The target is a bacterial type II toxin-antitoxin system RelE/ParE family toxin.

Target sequence: MTDIDIKKKINAVFFKTPAGHEPVKETLKDLGRPTKTVVGEDIRFVELNWRVDRPYVDRLRSGSGEYEKSVYEVRHTVETLEYRTLFFVYDNLMVLVHFFHKTTRKTPKSELDLSWKRMKEWVHEQKSAENVAKSTRRKK

Starting binder sequence: MEELDNSEIGKFLREVVEKDGFMAAYDAVFKMIDEAKDNGEDTKELEKELGNLKKAHVKWLAEEEAKQ

Backbone model:
């Protein structure tokens, strides 16, 4: 078996609330096999091959256009069931914001709204942390 | 492409990869899965071949990295 290192194009990280909770991480941790394995492999594949796109990864749209900037979904098909991992990209990070079992053809608005809310919260916290880091550096 | 088997689905996906690449093959197999579900048909063989296609794709990426 050839074990060749493949360089990641982006790095998956879990969305974290300001309080430190990681709801996607906890959900994925509790998945049974083979679902956990398939989901992990699909996320890793995006890490290795970003800018992969449809139909494996799809960019989600909204009527207001807000989701067009950032939110993508990865399709997981396992044991006849459909799952989605929703994420956005920030610098070289693939930030995992939501995971759900998809039972309808169209992604429900509530799943998109939650993902977009988490994206905005994460970016806000990230930029706040970056500003604090800038203000603590020595000048000169 | 050894990861795709000699089933009719495996042969078809191999031809699609050779002609139009892996993303086209994913498009084909996901459409087959969607149609099978719409028709109440079993998707187990299609899911097996989807898994085989993913393995072939990862191997291909590893081989491309090794050519550097």
């Amino acid at each position: 078996m050839t074990d060749i290192d493949i360089k990641k194009k982006i790095n998956a990280v879990f969305f974290k609330t300001p309080a430190g909770h990681e709801p996607v991480k906890e959900t994925l941790k509790d998945l049974g096999r083979p679902t956990k394995t398939v989901v992990g492999e699909d996320i890793r594949f995006v890490e290795l091959n970003w800018r992969v796109d449809r139909p494996y990864v799809d960019r989600l749209r909204s009527g207001s256009g807000e989701y067009e900037k950032s939110v993508y979904e990865v399709r997981h098909t396992v044991e006849t069931l459909e799952y989605r991992t929703l994420f956005f990209v920030y610098d070289n990070l693939m930030v995992l914001v939501h995971f759900f079992h998809k039972t309808t053809r169209k992604t429900p608005k509530s799943e998109l709204d939650l993902s977009w809310k988490r994206m905005k919260e994460w970016v806000h916290e990230q930029k706040s942390a970056e500003n604090v880091a800038k203000s603590t550096r020595r000048k000169k | 492409m050894e990861e795709l088997d000699n089933s009719e689905i495996g042969k078809f996906l191999r031809e699609v990869v050779e002609k139009d690449g892996f993303m086209a093959a994913y498009d084909a197999v996901f459409k087959m899965i969607d149609e099978a579900k719409d028709n109440g048909e079993d998707t187990k063989e299609l899911e097996k071949e989807l898994g085989n296609l993913k393995k072939a794709h990862v191997k291909w990426l590893a081989e491309e990295e090794a050519k550097q």

All structures and binding outcomes here are computed predictions, not measurements.

Problem: Does E65Q strengthen, weaken or preserve binding relative to the starting binder, the first reference?

Solution: It strengthens binding, by this estimate. In binder helix 3, E65 only grazes the target's D5–K7 loop. Glutamine rests against I6 and hydrogen-bonds to the K7 backbone, plausibly because its amide can donate a hydrogen bond. The reference now carries Q65.

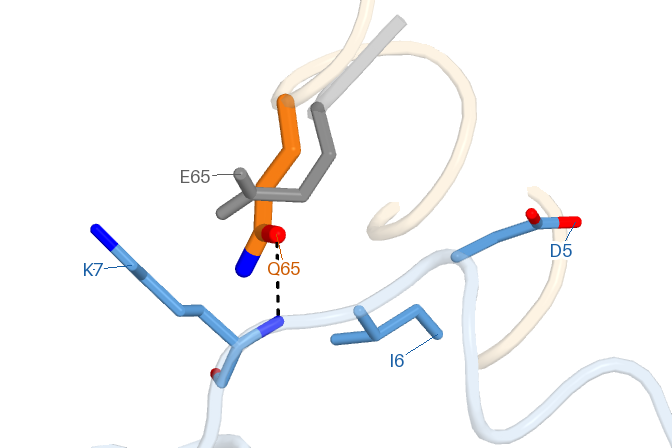
E65Q beside target D5, I6 and K7, with the old side chain gray, the new one orange and target residues blue. Dashes in these pictures mark polar contacts in a single prediction; only those that persist from model to model count as bonds in the text.

Problem: Were the binder to carry D27A/K37L, how would it fare?

Solution: Likely far worse than the reference, with no reliable pose. In helix 2, D27 touches target P55, while K37 bonds to the target's T80 backbone and E82 carboxylate. Leucine can form neither bond, but the two substitutions' effects cannot be separated. Both are dropped.

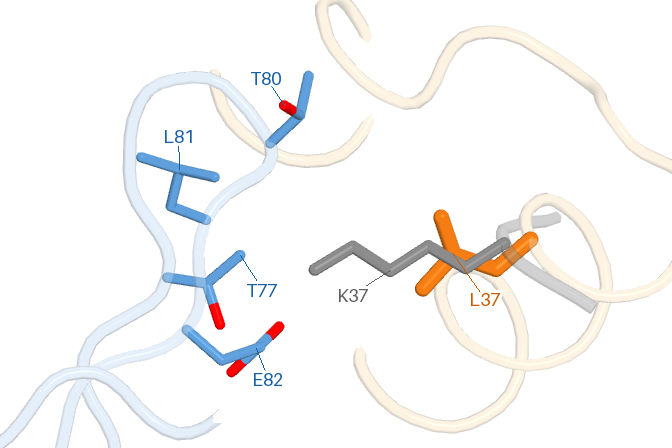
K37L, overlaid on the earlier pose, near target T80 and E82.

Problem: Is it true that K54R leaves binding unaffected?

Solution: No, predicted binding rises. K54, in helix 3, pairs with target D42 and lies against Y56. Arginine's broader charged group bridges both E41 and D42, hydrogen-bonds to Y56 and contacts F45, which probably explains the gain. K54R is kept.

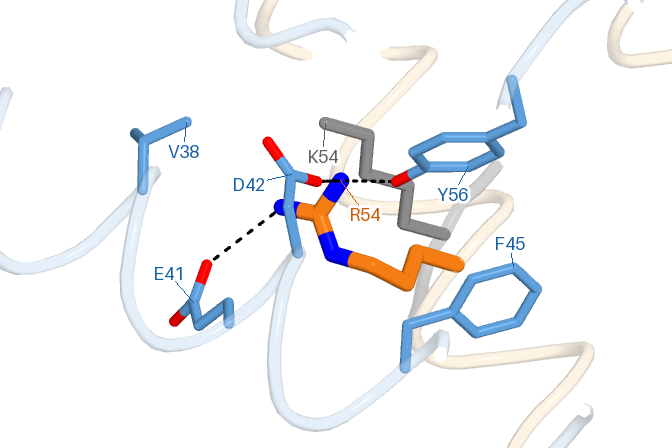
K54R among target E41, D42, F45 and Y56.

Problem: Is K37R worth keeping?

Solution: Yes, modelled binding improves, and it joins the reference. Like lysine, arginine bonds to the target's T80 backbone and E82, though it also approaches the positive R75. The contacts do not clearly explain the gain.

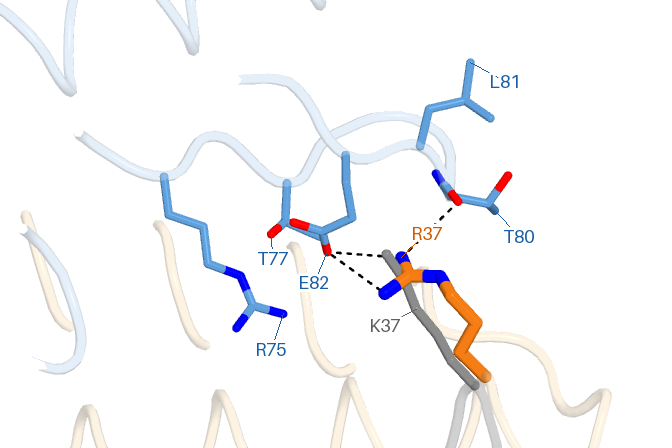
K37R near target R75, T80 and E82.

Problem: Rate A62E: helps, hurts or neutral?

Solution: It hurts greatly in the prediction and is discarded. Both residues contact target I6 from helix 3, so the likely cost is pressing a larger, charged group against a hydrophobic side chain.

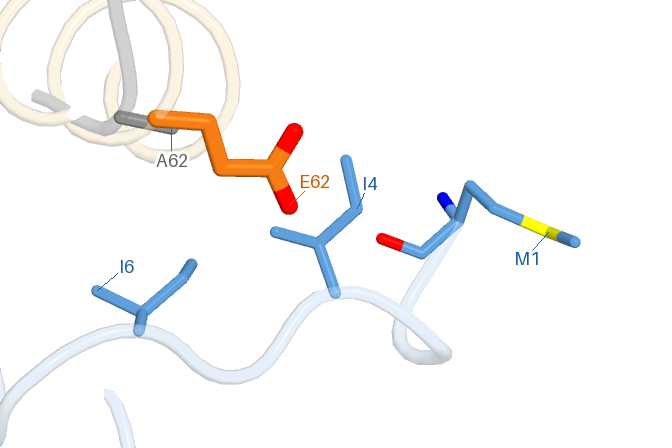
A62E beside target I4 and I6.

Problem: What is your best estimate of the effect of F30H?

Solution: It weakens predicted binding sharply, so F30 stays. From helix 2, phenylalanine covers target P55, Y56 and R75. Histidine retains only R75, and binder R54 loses its salt bridge to target E41. The smaller, more polar ring seems a poor fit for this patch.

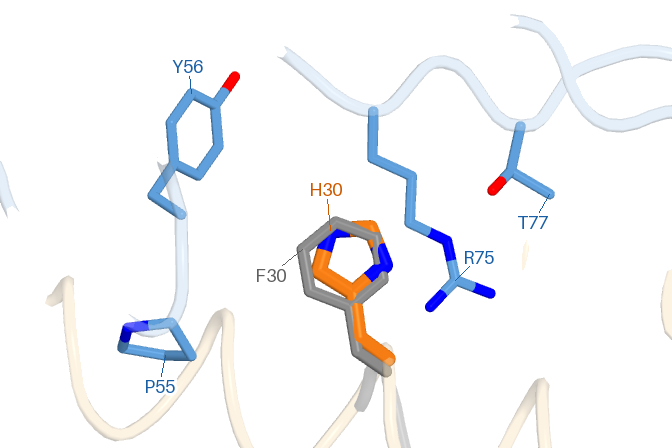
F30H against target P55, Y56 and R75.

Problem: How would a binder carrying E47M compare with the reference?

Solution: Likely far worse, so E47 remains. Either residue reaches target T77 and V78 from helix 3, but only glutamate hydrogen-bonds to the backbone of E79 and T80. Binder R37 gains bonds to that stretch, apparently without making up the loss.

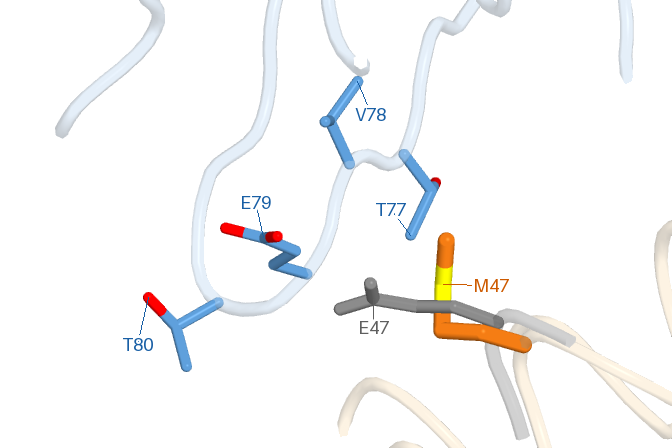
E47M alongside target T77, V78, E79 and T80.

Problem: Would V58F leave binding unchanged?

Solution: No, computed binding rises, and F58 is adopted. Valine in helix 3 meets F45 and L48 on the target's helix. Phenylalanine also reaches R44, probably covering that surface more fully, and binder M23 shifts from target V52 to F45.

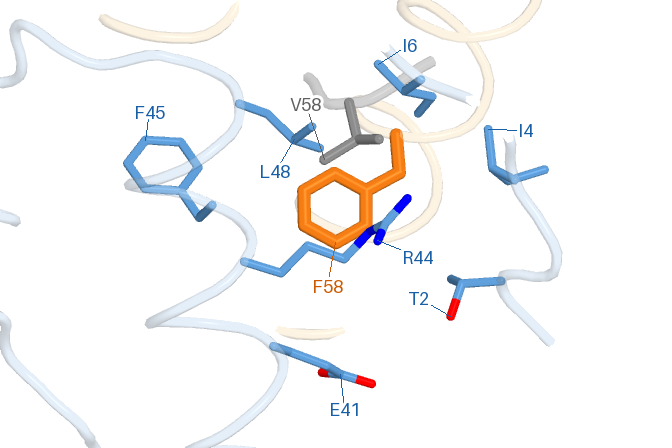
V58F near target R44, F45 and L48.

Problem: Would Y26F/H57N be worth adopting?

Solution: Yes, predicted binding improves, and both carry forward. Position 26, in helix 2, sheds its hydroxyl and still contacts target F45 and Y56. Position 57, in helix 3, stays against F45 and gains a hydrogen bond to target N49. This trial alone cannot apportion the credit.

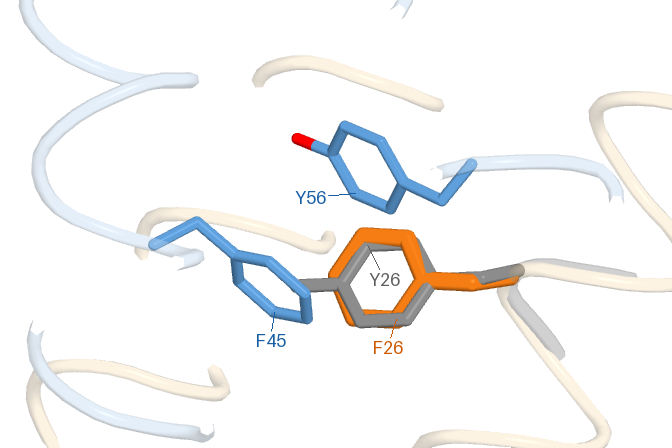
Y26F beside target F45 and Y56.

Problem: Does N57H help, hurt or make no difference?

Solution: It hurts modelled binding, so N57 stays. Histidine still touches target F45 but lacks the bond to N49. Binder M23 also loses target N49, and binder Q65 its bond to target D5. This reversal shows that asparagine contributes, at least alongside F26.

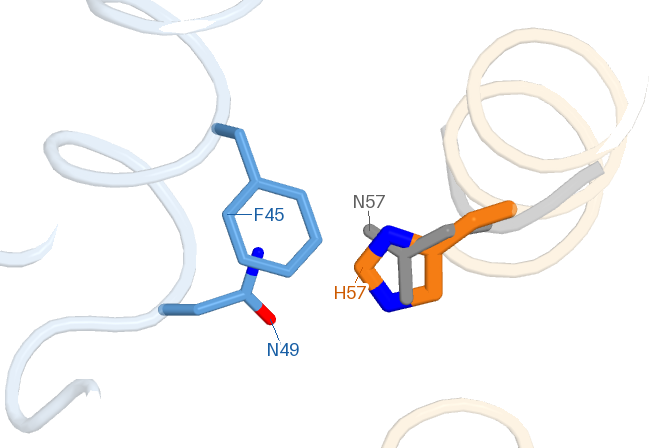
N57H near target F45 and N49.

Problem: Would you expect T43K/Q65I to strengthen, weaken or preserve binding?

Solution: It weakens binding severely, by this estimate, and no dependable pose emerges. In helix 3, T43 only brushes target T80, whereas Q65 bonds to the target backbone at D5 and K7. Isoleucine's side chain cannot do that, though T43K may also be responsible. Neither is kept.

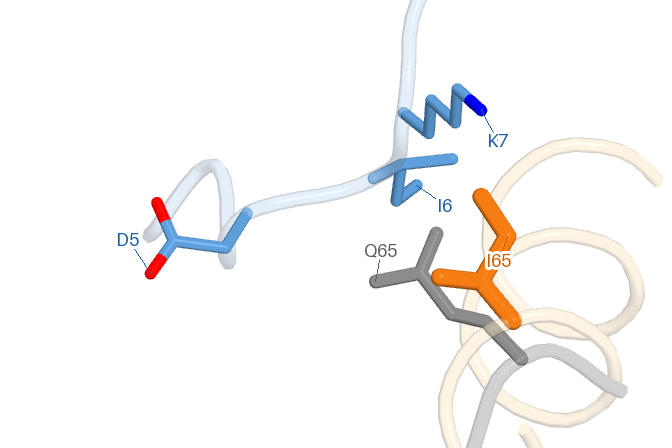
Q65I, overlaid on the earlier pose, beside target D5, I6 and K7.

Problem: Were the binder to carry D27Y, how would it fare?

Solution: Likely on par with the reference, which stands. Tyrosine contacts target P55 just as aspartate does, its ring finding no additional partner.

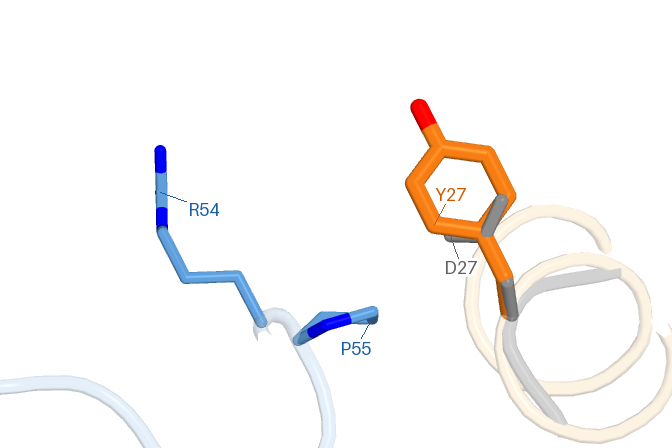
D27Y near target R54 and P55.

Problem: Is it true that F30Q has no effect on binding?

Solution: No, predicted binding drops steeply, leaving no trustworthy pose, and F30 is retained. Flexible, polar glutamine replaces the ring that covers target P55, Y56 and R75. Together with F30H, this suggests a need for a large hydrophobic face.

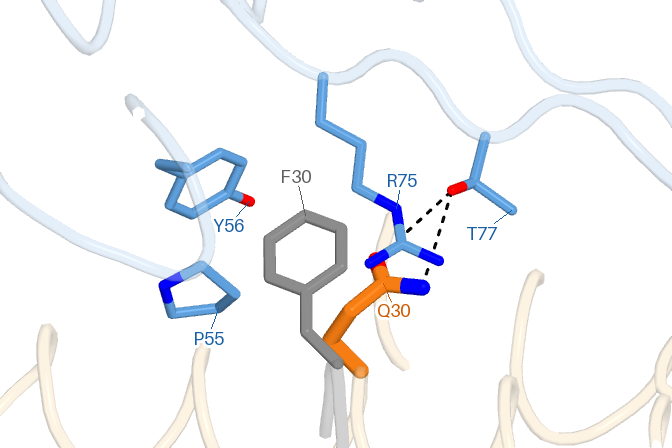
F30Q, overlaid on the earlier pose, near target P55, Y56 and R75.

Problem: Is D27T worth keeping for binding purposes?

Solution: Not especially; computed binding barely changes, and D27 stays. Threonine also rests on target P55. This tolerance points toward K37L as the trouble in D27A/K37L, although alanine is never tested alone.

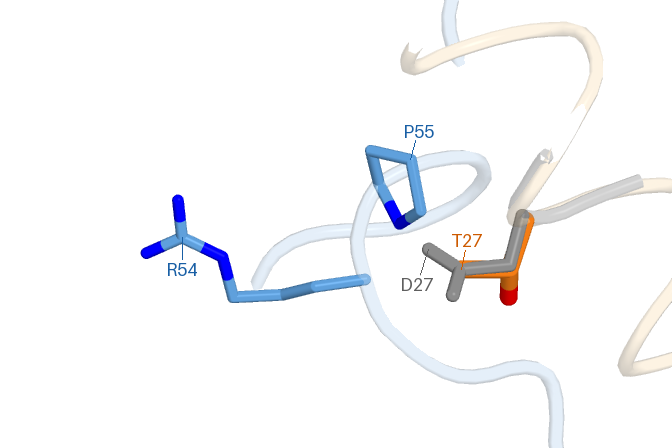
D27T near target R54 and P55.

Problem: Rate N57Y: helps, hurts or neutral?

Solution: It hurts in the prediction and is set aside. Tyrosine keeps both the contact with target F45 and the hydrogen bond to N49, so that bond alone is not enough. As with histidine, binder M23 and Q65 lose their links to target N49 and D5, suggesting that a ring here disturbs the fit.

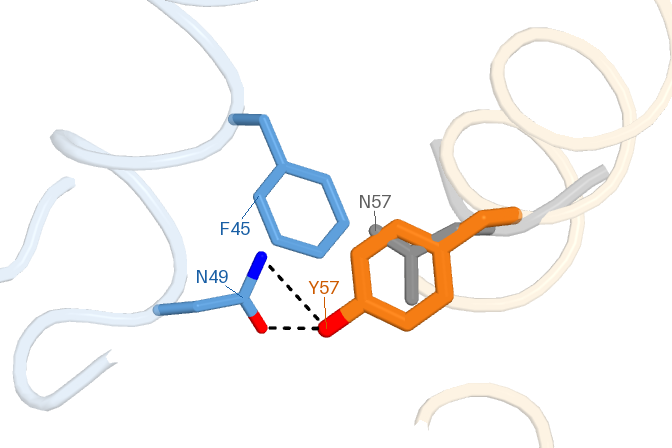
N57Y beside target F45 and N49.

Problem: What is your estimate for N57I/F58L?

Solution: Modelled binding weakens greatly, and the reference stands. Isoleucine touches target F45 but cannot bond to N49. Leucine hardly reaches the target, whereas F58 lies across E41, R44, F45 and L48. Binder M23 and F26 also lose target F45. Either substitution could contribute.

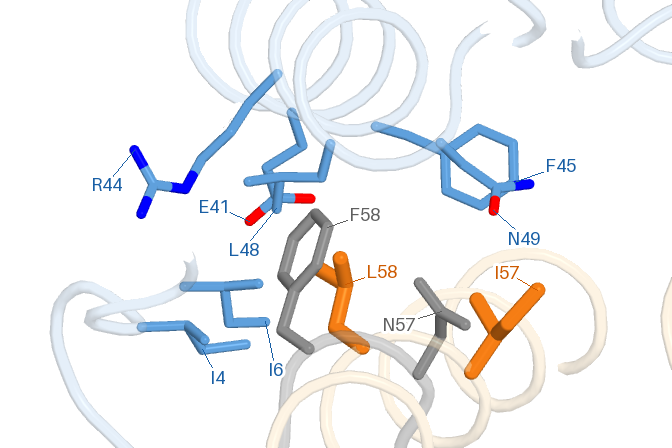
N57I/F58L near target E41, R44, F45, L48 and N49.

The best design carries Y26F/K37R/K54R/H57N/V58F/E65Q and is predicted to bind far better than the start, with a confidently modelled interface.

Final sequence: MEELDNSEIGKFLREVVEKDGFMAAFDAVFKMIDEARDNGEDTKELEKELGNLRKANFKWLAEEQAKQ

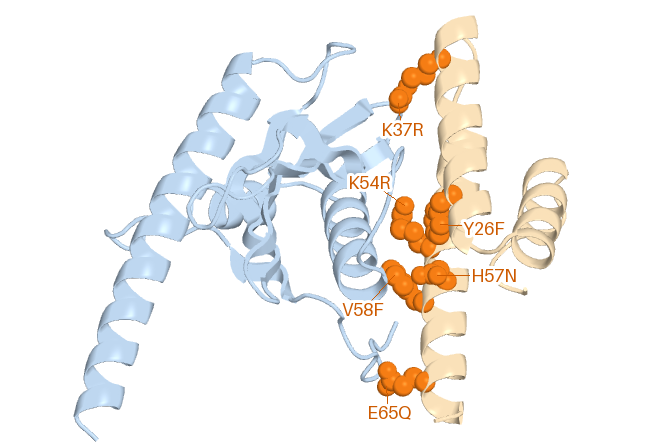
The final complex, with the target pale blue, the binder pale orange and side chains that differ from the start as orange spheres.

The predictions favor a hydrophobic center, with phenylalanine at binder position 30 over target P55, Y56 and R75, and at 58 along the target's R44–L48 stretch. Binder F26 sits against target F45 and Y56, though its advantage over tyrosine is unproven.

Around this center they favor matched polar groups: arginine at binder 54 for target E41 and D42, arginine at 37 for target E82 and the T80 backbone, and glutamate at 47 for the target's E79–T80 backbone. A compact asparagine at 57 suits target N49, and glutamine at 65 suits the target's D5–K7 backbone. Binder position 27 accepts varied side chains.

They disfavor polar replacements for binder F30, glutamate in place of the small A62 beside target I6, rings at 57, and exchanging the backbone-bonding E47 for a hydrophobic residue. Aliphatic residues at 37, 57 and 65, and leucine at 58, are also suspect, but appear only in paired substitutions.